# Designing a minibinder against a Streptomyces SUKH-4 family immunity protein

The surface covered by the binder in this study combined short helices, a strand and several loops of the target, a SUKH-4 family immunity protein from Streptomyces. Aromatic side chains lay among charged ones there, and the site extended to the target's C-terminal tail. All structures and binding effects described here came from prediction, and none was measured.

Target sequence: MSFAVSPGELLGAFGLSGIVYFPLHEASGGSLDTRTAEFLCNVGLPDDFYFKSKASAGQEESINLAEWFGPGDGTLPEECRAWLVLSYFAASVIALDPETGKVYAFGEGEPLDSYVHLHRDVESLVYALFLFKKFEKSDHEDADVEEQVERLRAEIEAFDPLPFENDQSQWNLVLDEVIEGIW

Starting binder, 72 residues: NLVEELKELEEALKQFFQELKFLFIRAMFEISLQGKNNQEEKEEALELFKELKEEIKEIIKEIREERKEAEQ

The binder consisted of two helices joined by a loop, and at first it had no reliable placement on the target. Every swap was made in the binder, and each variant was compared with the working design, the best one up to that point.

## Variant 1: K14H

Binder K14, in the first helix, had no dependable target partner. Histidine there came out behind in the prediction. The binder still lacked a settled pose, so contacts offered no explanation, and lysine stayed.

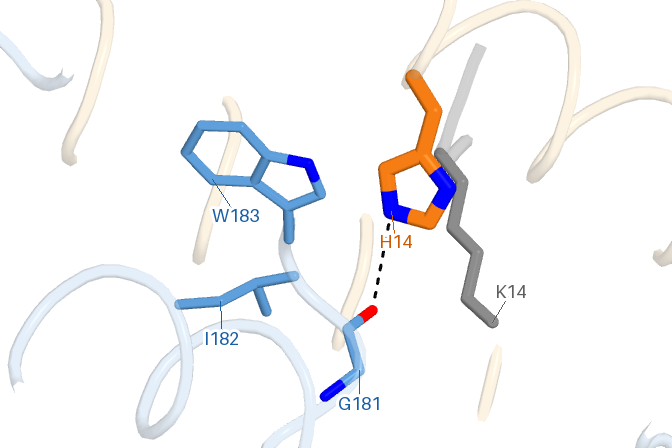
K14H near target G181, I182 and W183, with the old side chain gray, the new one orange and target residues blue. Throughout, dashed lines are the polar contacts of just the one model drawn; the text counts only contacts that most of the models share.

## Variant 2: L33W/K57A

These swaps enlarged L33 in the first helix and trimmed K57 in the second, neither of which had an established contact. The pair was predicted to be tolerated, with little change either way. Placement remained uncertain, and neither swap was kept.

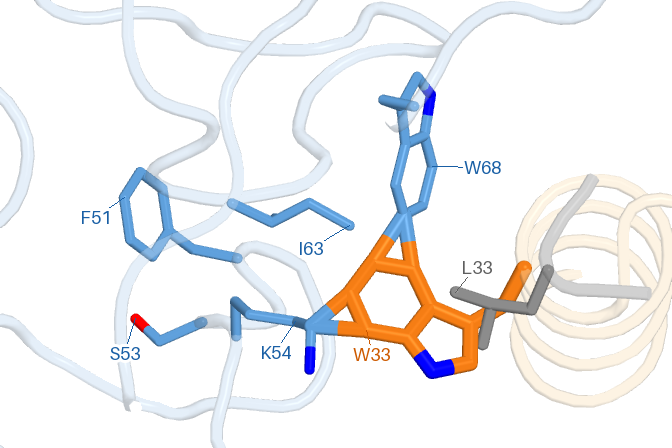
L33W with target F51, S53, K54, I63 and W68.

## Variant 3: K42L

Leucine replaced K42, a second-helix residue with no defined partner yet. The prediction was essentially unchanged. Trading a charge for a hydrophobic side chain did not settle the binder, and the starting sequence remained the working design.

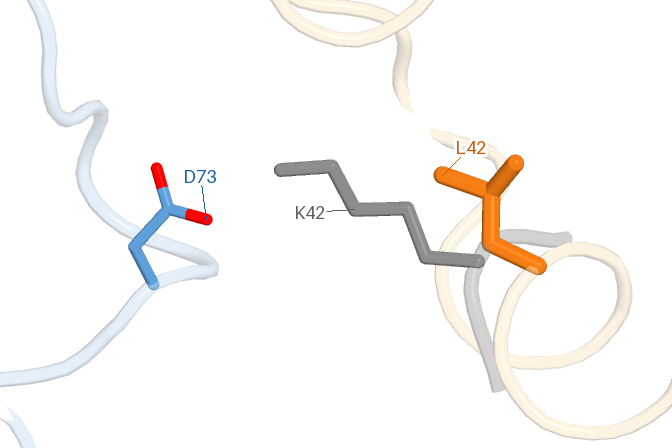
K42L beside target D73.

## Variant 4: F29Y/K57E

This variant added a hydroxyl to F29 in the first helix and reversed the charge of K57, neither having a known contact. The combination was predicted to be damaging. With no trustworthy pose before or after, the cause was unclear, and both swaps were dropped.

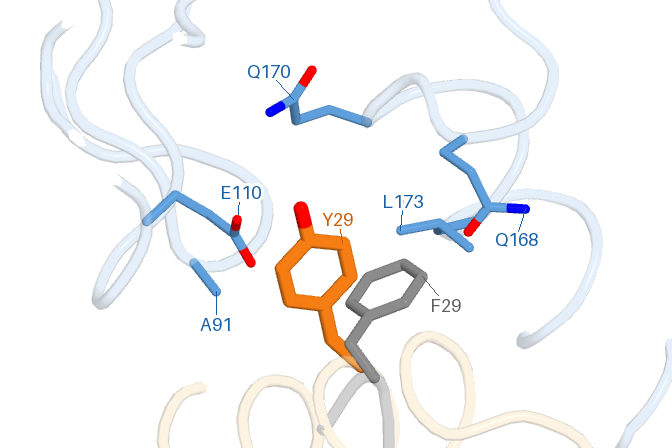
F29Y, with the old binder laid onto the new pose, near target A91, E110, Q168, Q170 and L173.

## Variant 5: F29M/Q39I

Methionine replaced F29, and isoleucine replaced Q39 early in the second helix; neither old residue had an assignable partner. Together they were predicted to stabilize the complex, and the binder took up a definite pose.

M29 lay against target K52 and Y88, while I39 rested on target G72 and D73. Flexible methionine may have fitted more readily than a rigid ring, although neither swap was tried alone. This became the working design.

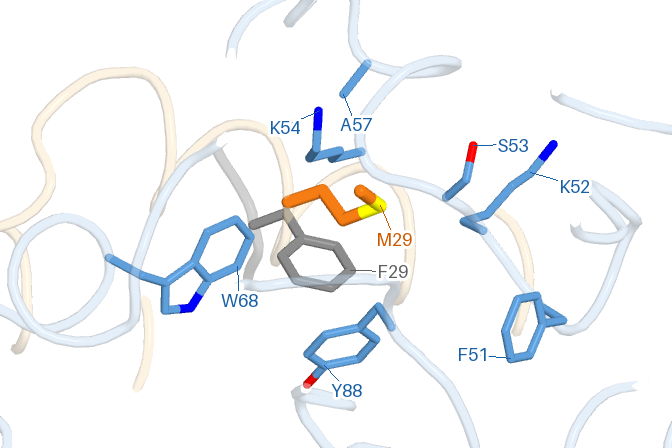
F29M among target F51, K52, S53, K54, A57, W68 and Y88.

## Variant 6: Q18N/L46I

Binder Q18, in the first helix, lay against target W183 and hydrogen-bonded to its backbone. L46, in the second, touched target E108. Shortening the first and moving the branch of the second was predicted to destabilize the complex severely.

The pose became unreliable again. Asparagine has less reach than glutamine, and both new residues favor helices less than the old ones, so either could have contributed. Both were discarded.

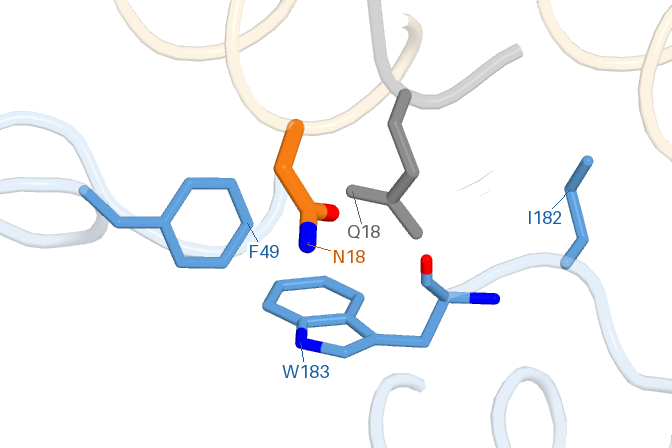
Q18N near target F49, I182 and W183.

## Variant 7: M29Y

Tyrosine was placed at binder position 29, where methionine touched target K52 and Y88. The variant came out behind in the prediction and lost its well-defined placement. In this sequence background, the larger, stiffer side chain may have been hard to accommodate. Methionine stayed.

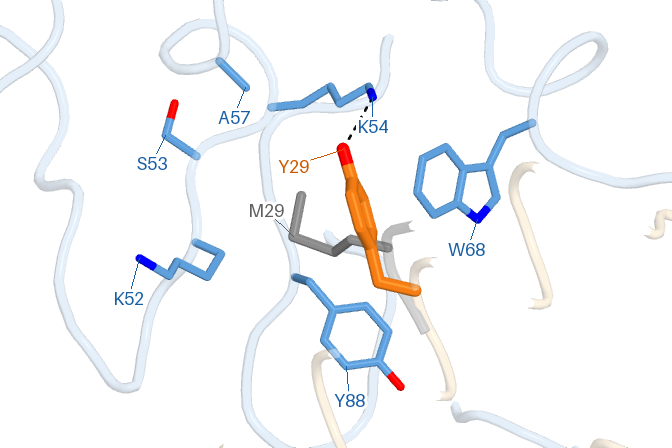
M29Y with target K52, S53, K54, A57, W68 and Y88.

## Variant 8: E10Y/L46Y

Binder E10, in the first helix, sat near the like charge of target D142, and L46 touched target E108. Changing both to tyrosine was predicted to be advantageous.

Y10 hydrogen-bonded to the backbone of target G181, and Y46 covered target A91 as well as E108. Binder R64 gained a salt bridge to target D142, although binder K42 lost its bridge to E108 and binder Q18 stopped packing against W183. Relief of repulsion and broader packing were both plausible causes. The two swaps were carried forward.

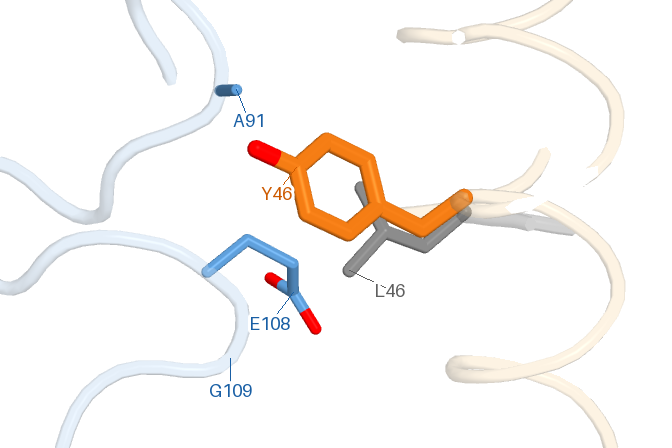
L46Y beside target A91, E108 and G109.

## Variant 9: I39S

Binder I39 rested on target G72 and D73. A small, polar serine in its place was predicted to stabilize the complex.

S39 kept only the G72 contact, while binder M29 exchanged target K52 for W68. A bulky hydrophobic group may have been a poor neighbor for the aspartate, or removing it may have let the helices settle differently. Serine joined the working design.

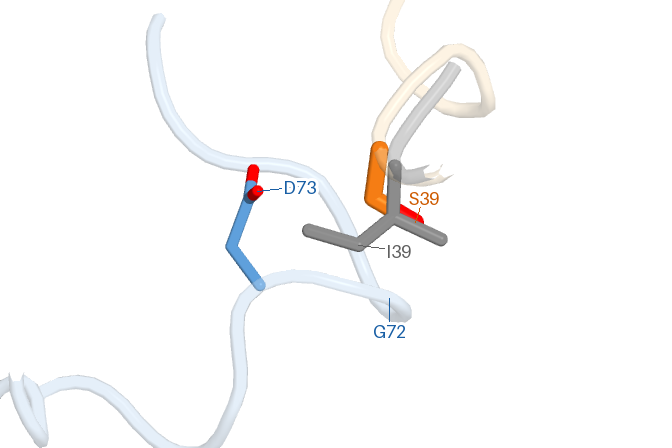
I39S beside target G72 and D73.

## Variant 10: I25L/M29K

These swaps lay one turn apart in the first helix. I25 touched target Y50, K52 and Y88, and M29 touched target K54, W68 and Y88. The pair was predicted to be damaging.

The binder shifted, leaving L25 with only Y88 and K29 with only W68. Binder F17, F22 and M28 lost their packing on target I182, F49 and Y88, respectively, despite new contacts from binder K14 and Q15. Altered shape at 25, or a positive charge near the target's lysines, could have displaced the helix. Neither swap was kept.

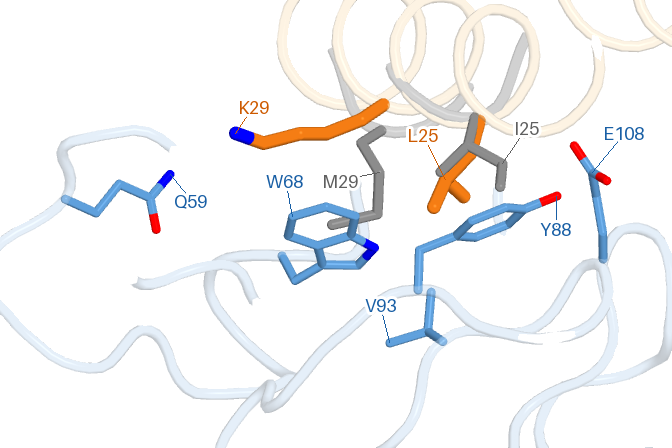
I25L/M29K, with the old binder laid onto the new pose, near target Q59, W68, Y88, V93 and E108.

## Variant 11: Q18R/F22S

Binder Q18 and F22, both in the first helix, lay against target F49, and Q18 also hydrogen-bonded to the backbone of target W183. With arginine and serine, the design came out ahead in the prediction.

Both new residues still touched F49, the hydrogen bond disappeared, and binder M29 regained target K52. Arginine can lie along an aromatic ring, and serine may have eased crowding, but the contacts did not clearly account for the gain. Both swaps were adopted.

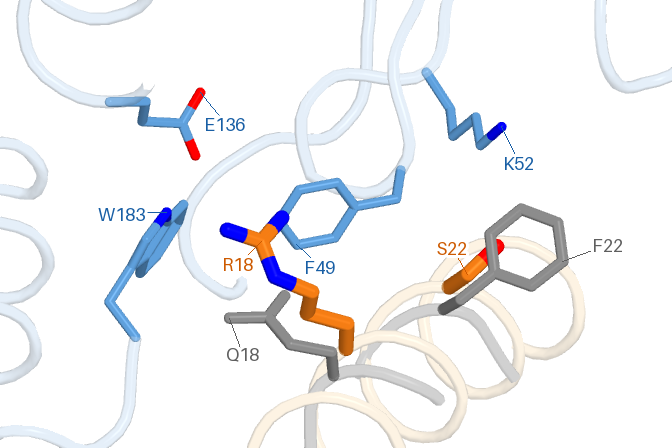
Q18R/F22S with target F49, K52, E136 and W183.

## Variant 12: I25E/K36N

Glutamate replaced I25, which nestled among target Y50, K52 and Y88, and asparagine replaced K36, a loop residue without a lasting target contact. The prediction put this variant behind.

E25 kept both tyrosines and hydrogen-bonded to the backbone of target A90, but lost K52, which gained a hydrogen bond from binder S22. N36 remained unengaged. The new bonds may not have repaid the cost of moving a charge from water into an aromatic patch. The working design stood.

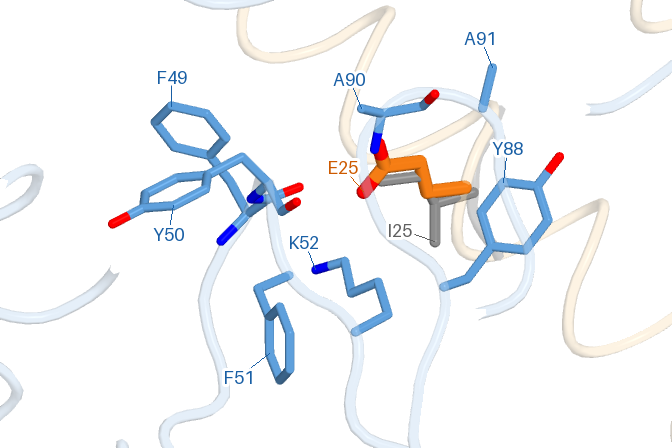
I25E among target F49, Y50, F51, K52, Y88, A90 and A91.

## Variant 13: Y46R/R64H

Both swaps were in the second helix. Y46 covered target A91 and E108, while R64 formed a salt bridge with target D142 and a hydrogen bond to the backbone of target E180. The changes were predicted to destabilize the complex.

R46 formed a salt bridge with E108 and touched target G109, but left A91. The shorter, mostly neutral H64 held no lasting contact. These losses probably outweighed the new ion pair, and both swaps were set aside.

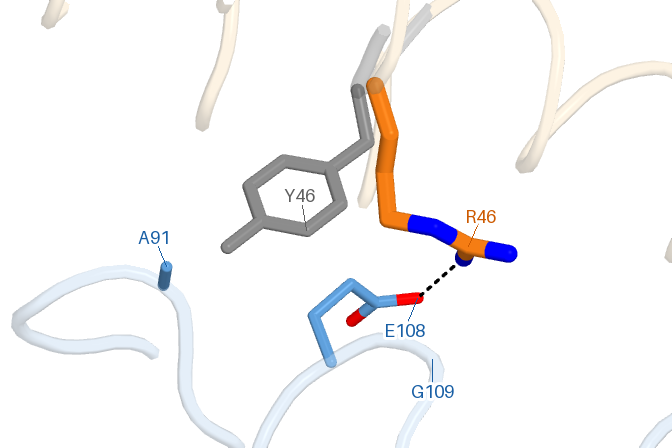
Y46R beside target A91, E108 and G109.

## Variant 14: K14V/K36I

Two lysines became branched hydrophobic residues: K14, which only grazed target G181 and W183, and K36, which had no regular partner. The result was predicted to be strongly damaging.

V14 just brushed W183, I36 engaged nothing consistently, and binder R64 lost its bridge to target D142. These changes hardly explained so large a decline. Valine's weak helix preference or the loss of positive charge near an acidic target may have mattered. Both lysines stayed.

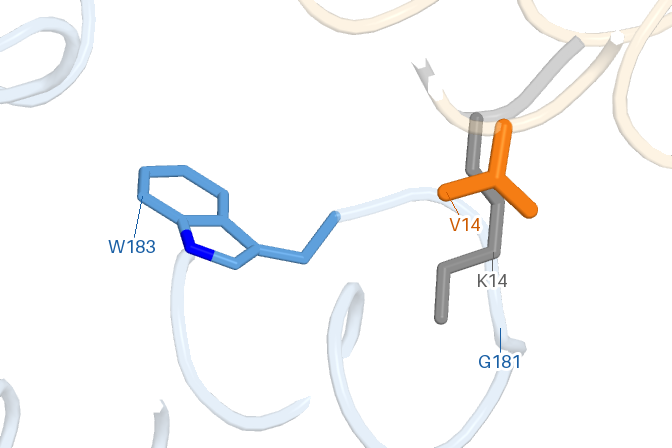
K14V near target G181 and W183.

## Variant 15: M29Y/S32V

Binder M29 now touched target K52, K54, A57, W68 and Y88, and S32, a turn further along, touched W68. Tyrosine and valine at these positions were predicted to be advantageous, and both were kept.

Y29 hydrogen-bonded to the backbones of target K52 and K54 and lay against those residues, S53, A57 and W68, leaving Y88. V32 offered W68 a nonpolar surface. Binder K21, R26 and S39 gained contacts with target W183, K52 and D73, respectively, while binder L33 lost W68. M29Y alone had come out behind in variant 7, so its fit probably depended on V32 or on the swaps adopted in between.

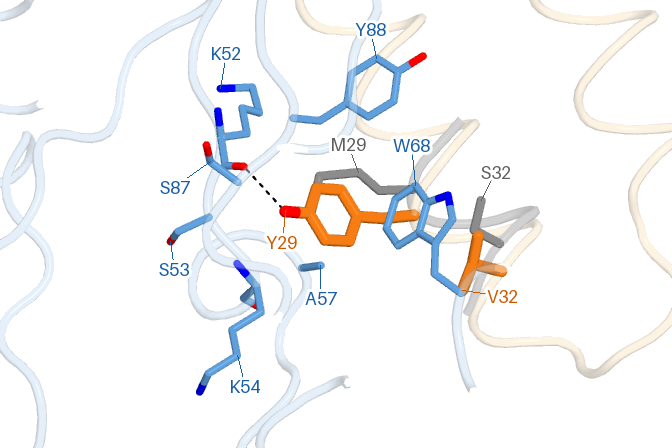
M29Y/S32V with target K52, S53, K54, A57, W68, S87 and Y88.

## Variant 16: K14R/Q34N

Binder K14 skimmed target G181, I182 and W183, while Q34, late in the first helix, had no persistent partner. These conservative swaps were predicted to be tolerated, with no clear gain.

R14 skimmed the same residues, N34 stayed unengaged, and binder R26 lost its packing on target K52. Retaining a long, positive side chain at 14 may explain why so little changed. The swaps were not adopted.

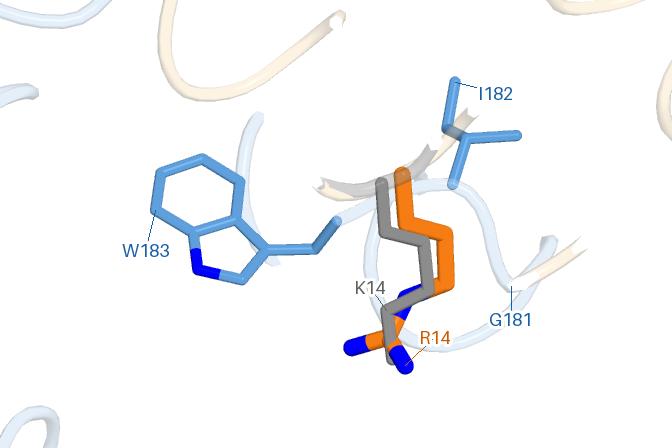
K14R near target G181, I182 and W183.

## The final design

Variant 15 was the best overall, far ahead of the start in the prediction and with a confidently modelled interface. Its net changes were E10Y/Q18R/F22S/F29Y/S32V/Q39S/L46Y.

Final binder sequence: NLVEELKELYEALKQFFRELKSLFIRAMYEIVLQGKNNSEEKEEAYELFKELKEEIKEIIKEIREERKEAEQ

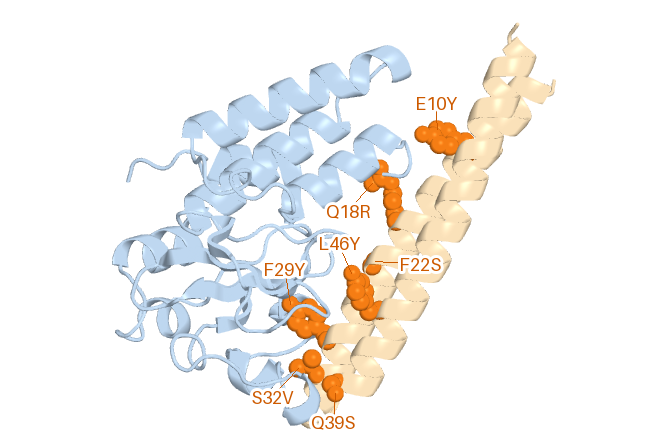
The final complex, with the target pale blue, the binder pale orange and side chains that differ from the start as orange spheres.

## What the target wanted from a binder

The predictions favored a largely nonpolar face on the first helix. Binder F24, I25 and M28 covered target Y88, and M28, Y29 and V32 met target W68. Position 29 accepted methionine, then tyrosine with backbone hydrogen bonds once its surroundings had changed. Around target F49, the preferred combination was a long arginine at binder position 18 and a small serine at 22.

Near the target's tail, binder Y10 hydrogen-bonded to G181, and binder F17 and I60 packed on I182. Long, positive side chains matched the acidic residues: binder K21 and K53 paired with target E177, and binder K57 with target E180, whose backbone also bonded to binder R64. Elsewhere, the second helix placed a small serine at 39 beside target G72, a lysine at 42 against target D73, and a tyrosine at 46 over target A91 and E108.

The predictions argued against charges at binder positions 25 and 29, shorter residues at 14, 18 and 64, isoleucine at 39 in place of serine, and giving up the ring at 46. Most of these lessons came from paired swaps and so remained tentative. New hydrogen bonds and salt bridges did not ensure a better prediction when existing packing was lost.